User: The target is riboflavin kinase from the Patescibacteria group.

Target sequence: MKNKRDFWYQDKIVHGGGGGRTIGFPTINLNQKPFINHLKEGVYSAKVKYLSKVYLGTLYFGPRLINKETKPILEIHILDFDKDIYGETVEFKIGQYIREVKKFESLESLKRQIKKDVEKIRSL

Starting minibinder sequence: QKREDQELFYIAVRTSAEDSLKEIAEELFKMLEELKLDEEAEIYRERLEKAKSRDENISILLEIYRAIEEASQ

Computed backbone of the complex, before any changes:
């Protein structure tokens, strides 16, 4: 089922440190306020528009317990993208719900699940 | 391959709850010790304890992961 919201959200990339250590796996932190109480926590597909190109992404909306924060965080890992864009403005669109946030028993099982998530996202 | 495997690891740690990050870190430390990199493991453990942000924690975990890959070749 295609997402009926053709609306692209616009946001400025904030980073949690380590920007000069970006190793070609860009993840963007976004303003979660519009989505609190409106979006189910979990992993979603996403699209990110940057400089007139559209990239696929893996979106995480869920709890983070570092520093006892109770508000969900909103992050997108941009696939096939290797530029450091912290501090820049992007547009993004939330796609299909993929799965709930899971606790994994091992590193191997975790990597296997992420591979499945990415494969599903690429097939949509 | 190595880059694809590193990317999967990176996505995994960024989409994981904090409790899972601790378990991942302990697994990585065990792997370092198995590779006879005990001094490196102690240095990484101290850096992780002193990290003040999620991005810093994840950057350190990826450094450890890469070090394990290099030592395993």
């Amino acid at each position: 089922m295609k997402n009926k919201r053709d609306f692209w959200y616009q946001d400025k990339i904030v980073h949690g440190g380590g920007g000069g250590r970006t190793i070609g796996f860009p993840t963007i932190n976004l303003n979660q306020k519009p989505f609190i109480n409106h979006l189910k926590e979990g992993v979603y597909s996403a699209k990110v528009k940057y400089l007139s190109k559209v990239y696929l992404g893996t979106l995480y909306f869920g709890p983070r317990l570092i520093n006892k924060e109770t508000k969900p965080i909103l992050e997108i890992h941009i696939l096939d993208f290797d530029k450091d864009i912290y501090g820049e403005t992007v547009e993004f669109k939330i796609g299909q719900y993929i799965r709930e946030v899971k606790k994994f028993e091992s590193l191997e099982s975790l990597k296997r699940q992420i591979k499945k998530d990415v494969e599903k996202i690429r097939s949509l | 391959q190595k880059r694809e495997d590193q990317e999967l690891f990176y996505i995994a740690v960024r989409t994981s709850a904090e409790d899972s990050l601790k378990e991942i870190a302990e697994e990585l430390f065990k792997m370092l010790e198995e590779l006879k990199l005990d001094e490196e493991a102690e240095i990484y453990r101290e850096r992780l304890e002193k990290a003040k942000s999620r991005d810093e924690n994840i950057s350190i975990l990826l450094e450890i992961y890469r070090a394990i890959e290099e030592a395993s070749q």

All structures here, and all gains, losses and ties in binding, are computational estimates rather than measurements.

What does the binder mutation Ile24Val do in the first round?

Reply: Ile24Val is predicted to bind more tightly. On binder helix 2, isoleucine rested against target Leu110, whereas valine meets target Phe104 and Leu107. Binder Leu28 also reaches that Leu107, so the shorter side chain may let the helix settle better on this hydrophobic patch. This variant becomes the reference.

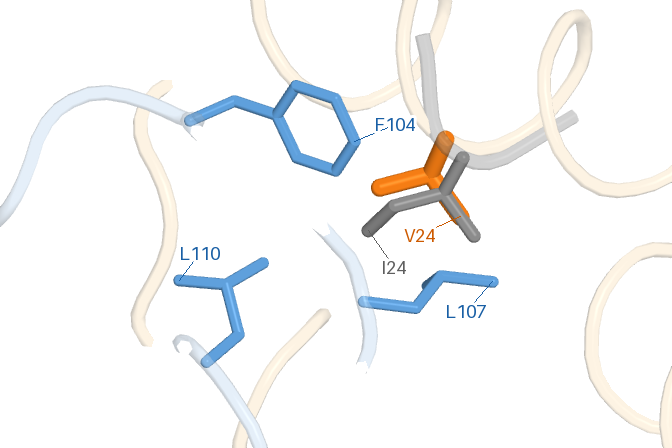
Ile24Val, with the old side chain in gray, the new one in orange, and target Phe104, Leu107 and Leu110 in blue. Only one of the repeated predictions is pictured each time, with dashes for its possible hydrogen bonds; the text goes by what most predictions agree on, which may be fewer bonds.

User: What about Ala17Ser, in the loop after helix 1?

Reply: The modelled interaction gets much weaker. Alanine only grazed target Tyr60 and Val101, and the serine variant cannot be placed reliably. A hydroxyl may be costly in these largely nonpolar surroundings. Ala17 stays.

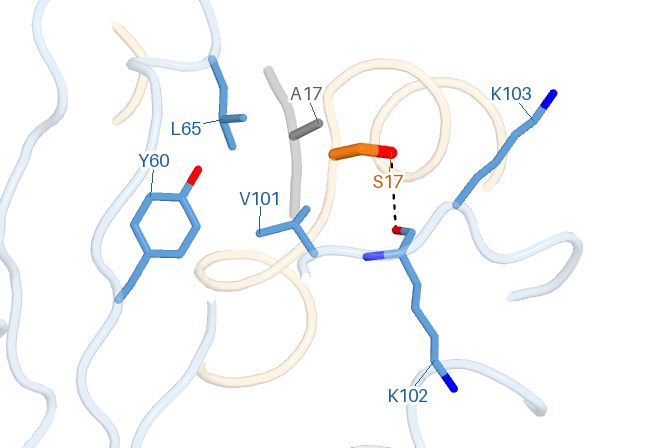
Ala17Ser near target Tyr60, Leu65 and Val101.

User: And Arg66Ile, on helix 4?

Reply: Predicted binding is about the same. Arginine's hydrogen bond to the backbone of target Ile23 gives way to a faint contact. Binder Tyr10 also leaves that residue, while binder Ser20 gains target Phe104, so the changes may offset each other. The reference keeps Arg66.

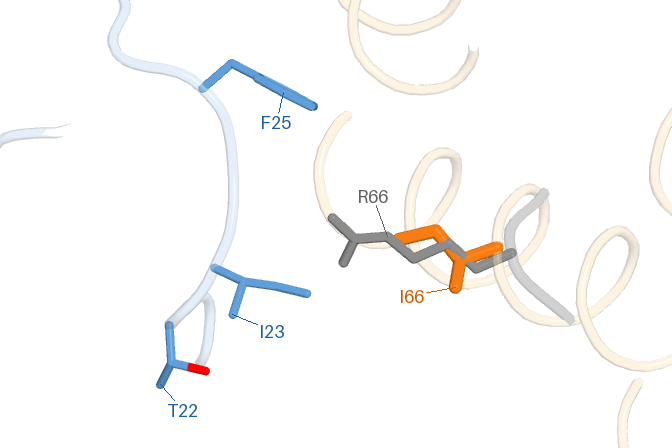
Arg66Ile beside target Thr22, Ile23 and Phe25.

User: How do Glu7Asn and Ser16Glu fare together?

Reply: The pair is predicted to bind far more weakly, and no dependable complex emerges. On helix 1, Glu7 lay against target Phe25 and His77 and hydrogen-bonded to the histidine. Loop residue Ser16 skimmed target Tyr60, Val101 and Leu110. Asparagine may be too short for that bond, or the new glutamate may put charge among nonpolar groups. Neither is kept.

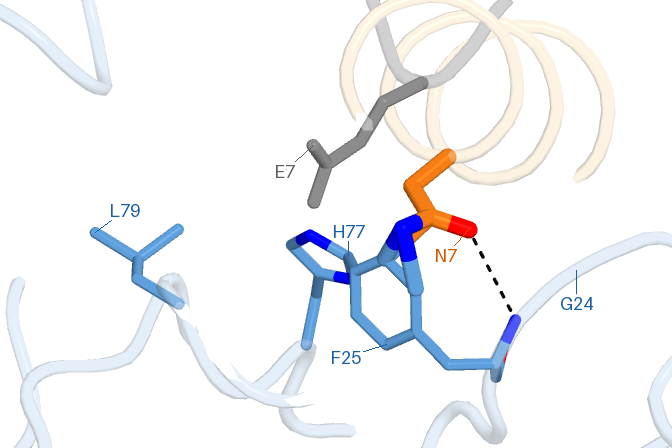
Glu7Asn with target Phe25, His77 and Leu79.

User: What happens with Asp19Glu?

Reply: The modelled interaction is essentially unchanged. This loop aspartate had no consistent partner, and glutamate, with the same charge and a little more reach, only brushes target Leu65. Asp19 remains.

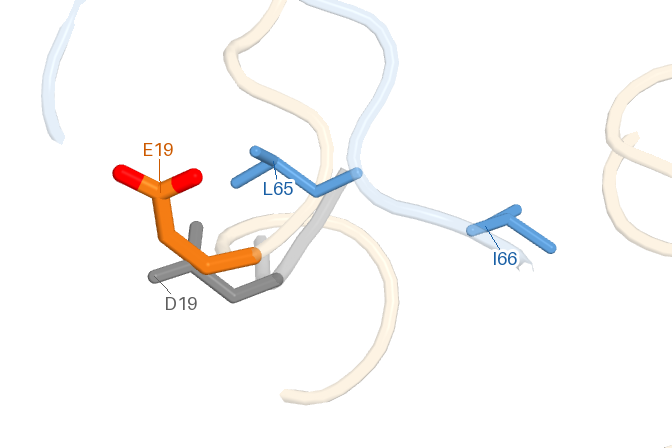
Asp19Glu near target Leu65 and Ile66.

User: What does Glu7Ile do?

Reply: It makes the modelled interaction much weaker. There is no trustworthy placement from which to read new contacts, but isoleucine's side chain cannot reproduce glutamate's hydrogen bond to target His77. Together with the asparagine variant, this suggests that the site needs both reach and polarity. Glu7 is retained.

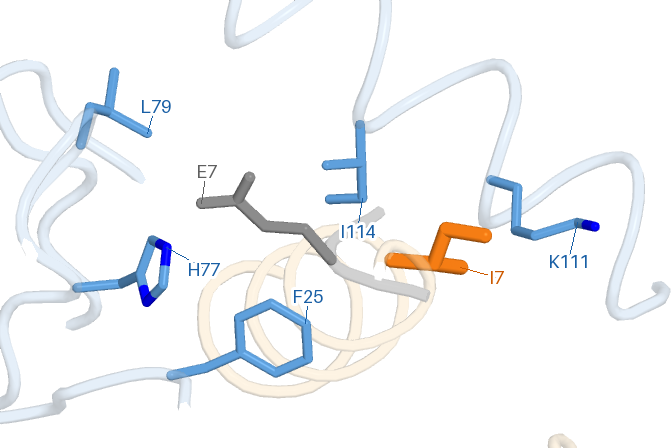
Glu7Ile laid onto the reference pose, with target Phe25, His77 and Leu79.

User: And Ala12Gly, within helix 1?

Reply: This variant is predicted to bind much more tightly. Alanine sat against target Leu110 and Ile114, which glycine scarcely reaches. Further along the binder, however, Thr15 gains a hydrogen bond to target Arg99, Ser16 meets target Phe104, and Ala17 forms a backbone-to-backbone hydrogen bond with target Lys102. Binder Glu23 and Val24 let go of target Phe104.

Glycine usually costs helix stability, but removing the methyl group here may let the helix end and loop seat better. Gly12 enters the reference.

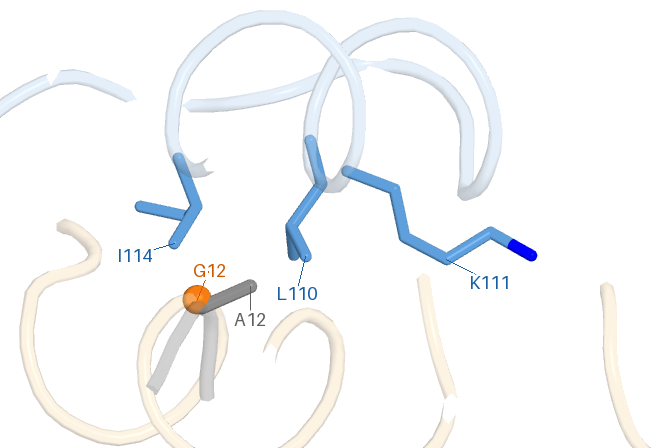
Ala12Gly facing target Leu110, Lys111 and Ile114.

User: What comes of Lys36Gly?

Reply: Predicted binding holds level. Neither residue makes a lasting target contact from this loop position, which fits the neutral result. Lys36 stays.

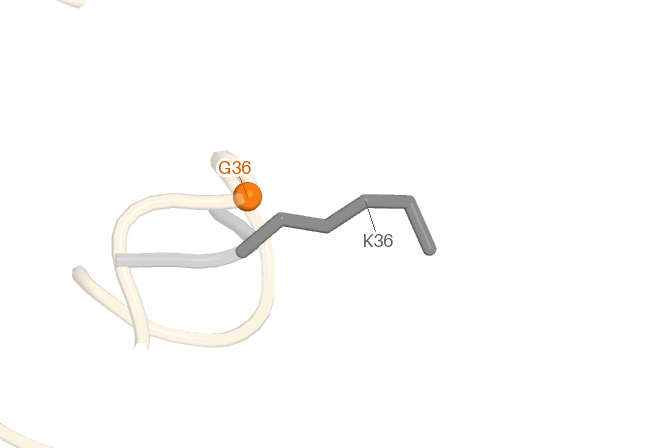
Lys36Gly, with no target residue close enough to be drawn.

User: How about Ala17Trp, Glu27Ile and Asp55Ser in one round?

Reply: The modelled interaction becomes far weaker. Tryptophan lies against target Pro63 and Val101, giving up alanine's backbone bond to target Lys102 and its contact with Lys103, which binder Asp19 also loses. On helix 2, Ile27 still touches target Leu107 but lacks glutamate's hydrogen bond to its backbone. On helix 4, Ser55 removes a negative charge near target Glu75 and just grazes target Gly16.

The lost hydrogen bonds may outweigh any relief of repulsion, though no single mutation can be blamed. All three are dropped.

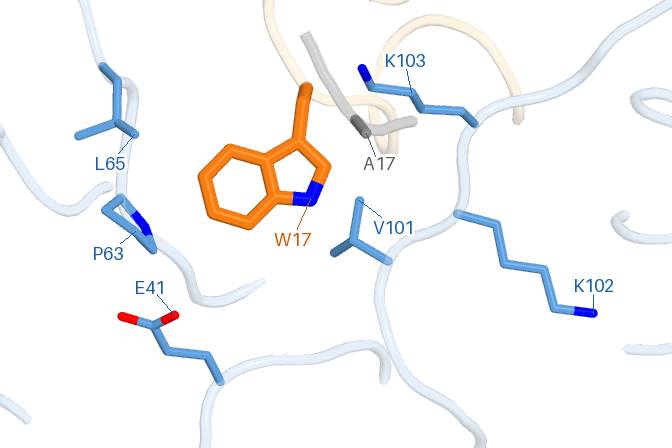
Ala17Trp among target Pro63, Val101, Lys102 and Lys103.

User: What about the loop pair Asp19Leu and Leu21Ile?

Reply: Much weaker binding is predicted. Leu19 keeps aspartate's contact with target Lys103, but Ile21 loses leucine's hold on target Leu65. Binder Thr15 also parts from target Val43 and Arg99, and binder Ser16 from target Phe104. These wider losses suggest that the pair disturbs how the loop sits. The reference stands.

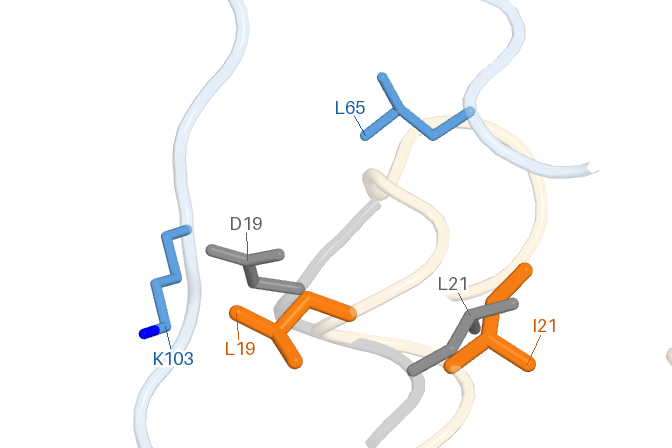
Asp19Leu and Leu21Ile with target Leu65 and Lys103.

User: And Gln6Tyr, Ile11Met and Arg54Tyr?

Reply: This combination is predicted to bind more weakly. On helix 1, Tyr6 meets target Phe25 as glutamine did, and Met11 adds target Leu79 and Val118 to isoleucine's partners Thr58, His77 and Ile114. On helix 4, Arg54 touched target Leu65, Ile66 and Ile73 and formed a salt bridge with Glu75, whereas tyrosine rests on target Arg64 and Ile66. Binder Arg66 also loses its hydrogen bond to target Ile23.

Methionine's wider reach thus does not ensure a gain, although the individual effects cannot be separated. None is carried forward.

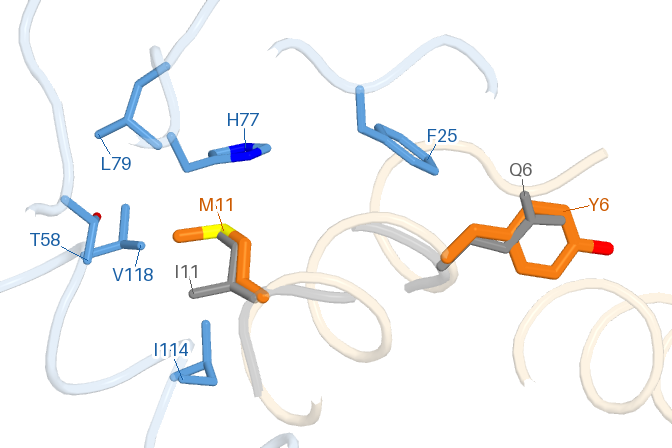
Ile11Met and Gln6Tyr with target Phe25, Thr58, His77, Leu79, Ile114 and Val118.

User: What do Gln6Asn, Arg14Phe and Ala17Ser do together?

Reply: They leave the modelled interaction much weaker, with no reliable bound arrangement. In the reference, Gln6 touches target Phe25, Arg14 touches target Thr27 and pairs with Glu75, and Ala17 bonds to the backbone of target Lys102. Phenylalanine cannot form that salt bridge, but Ala17Ser was already very damaging alone and could account for the result. The set is discarded.

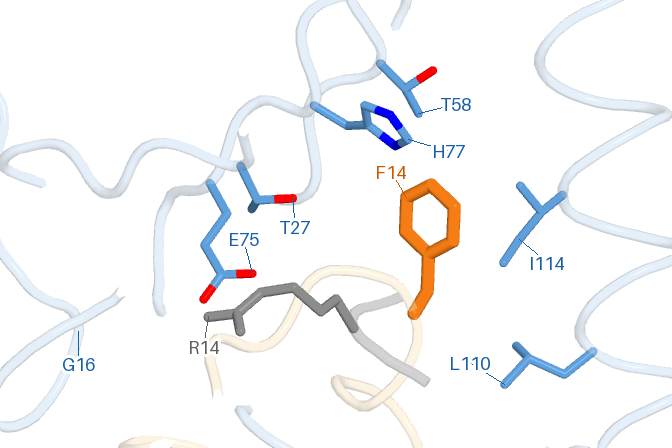
Arg14Phe near target Thr27, Glu75 and His77.

User: How does Arg3Asp with Lys52Arg compare?

Reply: There is no real change in predicted binding. At the start of helix 1, Asp3 loses arginine's hydrogen bond to the backbone of target Gly24 and most of its contact with target Phe25. Binder loop position 52 trades a glancing contact with target Ile66 for one with Asn67. These contacts seem to matter little, and the reference is unaltered.

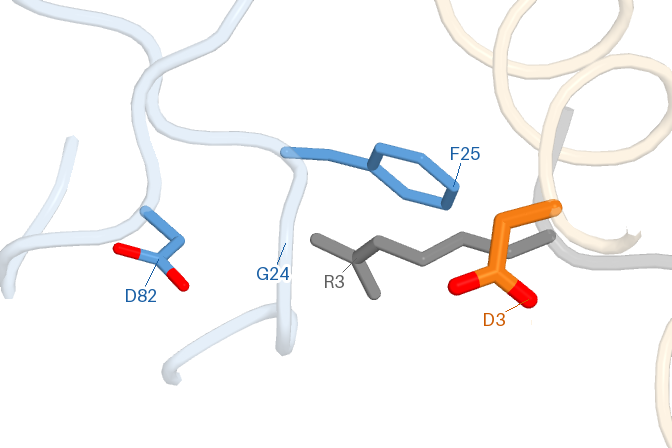
Arg3Asp beside target Gly24, Phe25 and Asp82.

User: What about Tyr10Ile, Leu21Ser and Arg54Ser?

Reply: The modelled interaction gets stronger. On helix 1, Ile10 keeps target Phe25 but loses tyrosine's contact with target His77 and hydrogen bond to Thr27. Ser21 gives up target Leu65. Ser54 exchanges arginine's hydrophobic contacts and salt bridge for packing and a hydrogen bond with target Arg64. Binder Arg14 gains a backbone hydrogen bond to that same arginine, though their positive charges come close.

A small polar residue at binder position 54 may accommodate target Arg64 better, but the contacts do not clearly explain the gain. All three mutations join the reference.

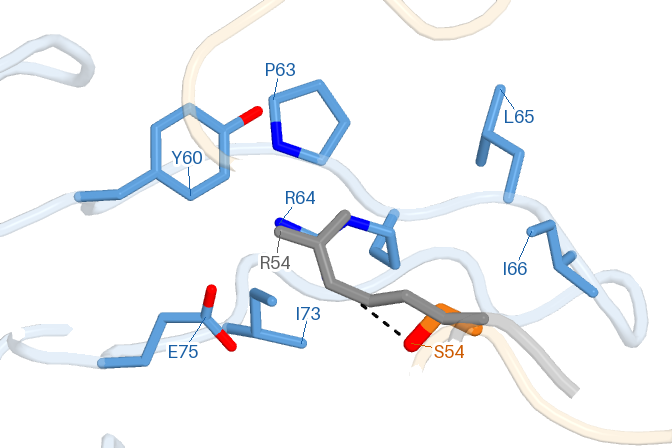
Arg54Ser with target Arg64, Leu65, Ile66, Ile73 and Glu75.

User: What is the effect of Arg14Trp, on helix 1?

Reply: The variant is predicted to bind far more weakly. Tryptophan still touches target Thr27 and keeps the backbone bond to target Arg64, but loses the hydrogen bond to Thr27 and the salt bridge with target Glu75. The binder shifts, pulling its Leu8 off target Lys111 and its Val24 and Leu28 off target Leu107. Arginine's polar tip probably helps hold the binder in register, and Arg14 stays.

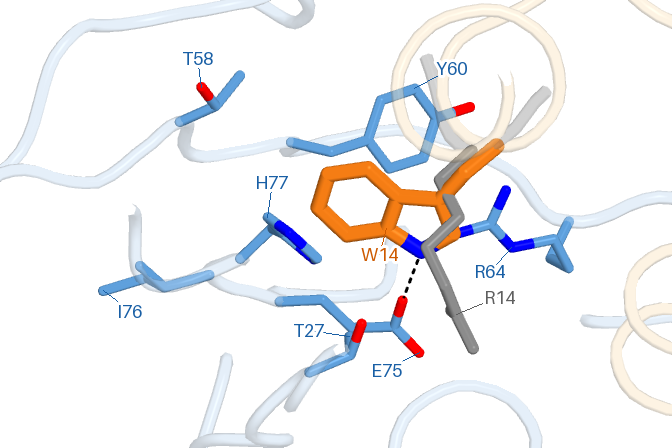
Arg14Trp among target Thr27, Arg64 and Glu75.

User: And Ser53Met, in the loop before helix 4?

Reply: The modelled interaction is about as strong as before. Serine had no regular partner, while methionine lies on target Gly17 and Gly18. That gain may be cancelled as binder Val24 leaves target Leu107 and binder Ser54 loses its hydrogen bond to target Arg64. The reference keeps Ser53.

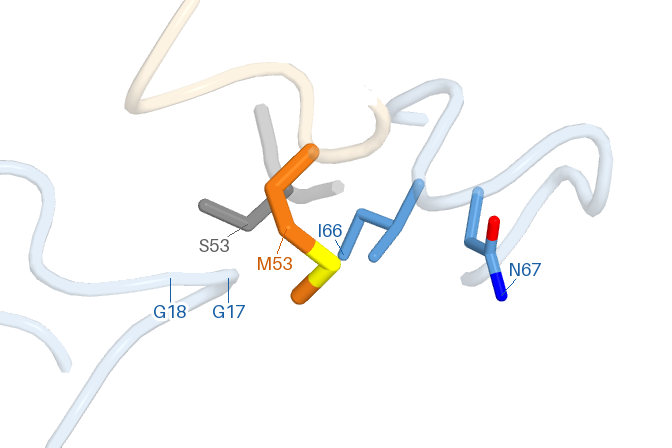
Ser53Met near target Gly17, Gly18, Ile66 and Asn67.

User: How do Ala17Pro and Leu62Phe fare?

Reply: Tighter binding is predicted. Alanine's partners were target Lys102 and Lys103, but proline nestles against target Pro63, Leu65 and Val101, with a backbone-to-backbone hydrogen bond to Leu65. On helix 4, Phe62 keeps target Phe25 and exchanges target Thr22 for Ile23, which binder Ile10 now also reaches.

Binder Asp19 gains a salt bridge with target Arg64, and binder Ser21 takes over from Ser20 in bonding to the backbone of target Phe104. Binder Ser16 leaves that phenylalanine, and binder Glu23 loses its salt bridge with target Lys103. Proline may steady the rearranged loop while Phe62 fills a hydrophobic patch, though their shares are unknown. Both pass into the reference.

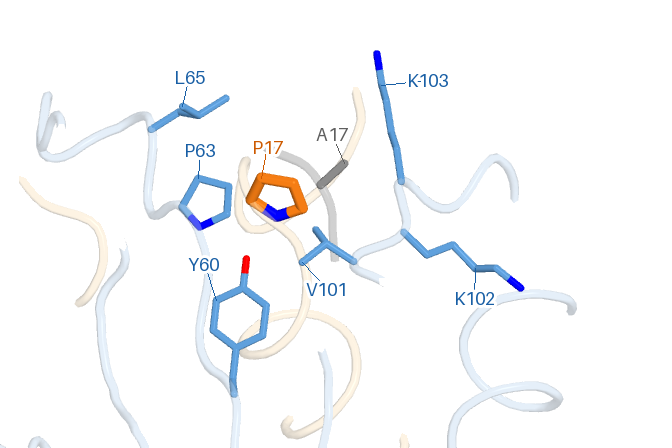
Ala17Pro with target Pro63, Leu65, Val101, Lys102 and Lys103.

User: What does Ser21Asp do?

Reply: The modelled interaction weakens sharply, and the binder finds no convincing position. Serine touched target Lys103 and hydrogen-bonded to the backbone of target Phe104. Aspartate is larger, charged and lacks serine's donor hydroxyl, so it may fit poorly against that backbone. Ser21 remains.

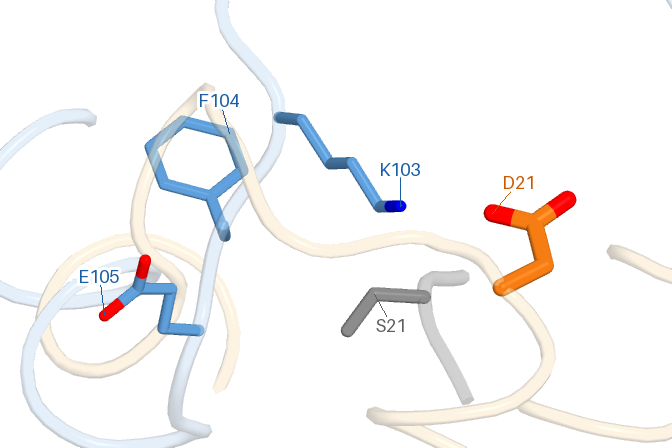
Ser21Asp laid onto the reference pose, beside target Lys103, Phe104 and Glu105.

User: And Leu8Met, on helix 1?

Reply: It is predicted to bind more weakly. Methionine keeps target Ile114 and Lys115 but loses Lys111. Binder Ile10 moves from target Ile23 to Thr22, and binder Pro17 loses target Pro63 and the backbone bond to Leu65, although binder Glu18 and Asp19 pick up target Ile66 and Lys103, respectively. Leucine's branched shape may position the helix and its loop better. Leu8 is kept.

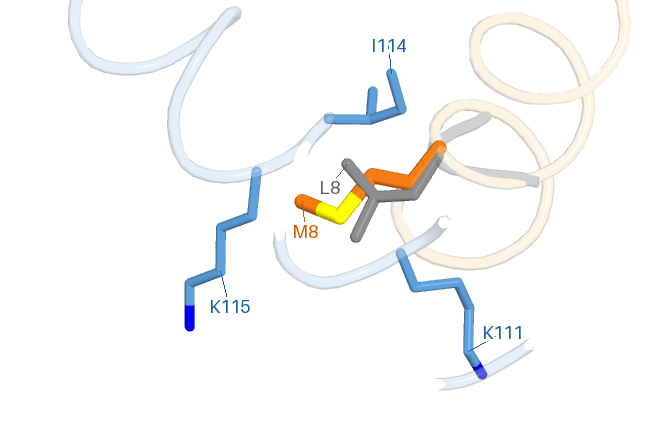
Leu8Met against target Lys111, Ile114 and Lys115.

User: Which design ranks highest overall, and what does this target want from a binder?

Reply: The reference that emerges from the Ala17Pro and Leu62Phe round ranks highest and is predicted to bind much more tightly than the start. It carries Tyr10Ile, Ala12Gly, Ala17Pro, Leu21Ser, Ile24Val, Arg54Ser and Leu62Phe.

Its sequence: QKREDQELFIIGVRTSPEDSSKEVAEELFKMLEELKLDEEAEIYRERLEKAKSSDENISILFEIYRAIEEASQ

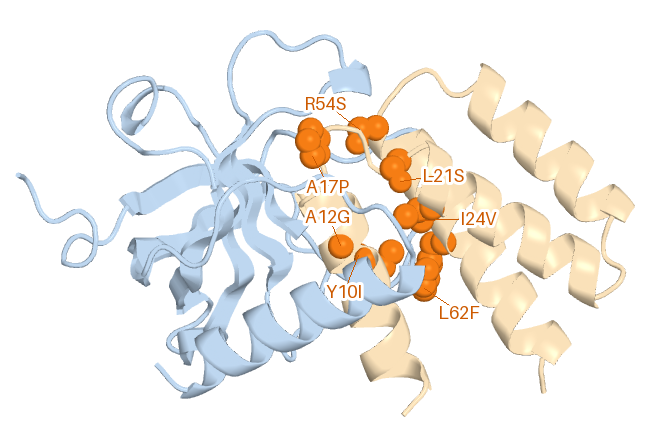
The whole final complex, with the target in pale blue, the binder in pale orange, and side chains that differ from the start as orange spheres.

The predictions favor a helix 1 that combines polar anchors with branched hydrophobic side chains. Glu7 bonds to target His77, Arg14 to target Thr27 and Glu75, and Thr15 to target Arg99, while Leu8 and Ile11 cover target Ile114. Smaller residues are favored at binder positions 12 and 24: glycine near target Leu110, and valine against target Phe104.

In the binder loop, they favor a compact nonpolar residue at 17 and a small hydrogen-bonding one at 21. The best model also places hydrophobic Ile10 and Phe62 on target Ile23 and Phe25, and Ser54 beside target Arg64. The predicted gains at these five positions come only from combined mutations.

The predictions argue against hydrophobic replacements for binder Glu7 or Arg14, serine at 17, aspartate at 21 and methionine at 8. Tryptophan at 17 is suspect too, though it appears only alongside other mutations. Overall, they favor side chains that preserve the polar anchors and let the loop lie against the target's backbone.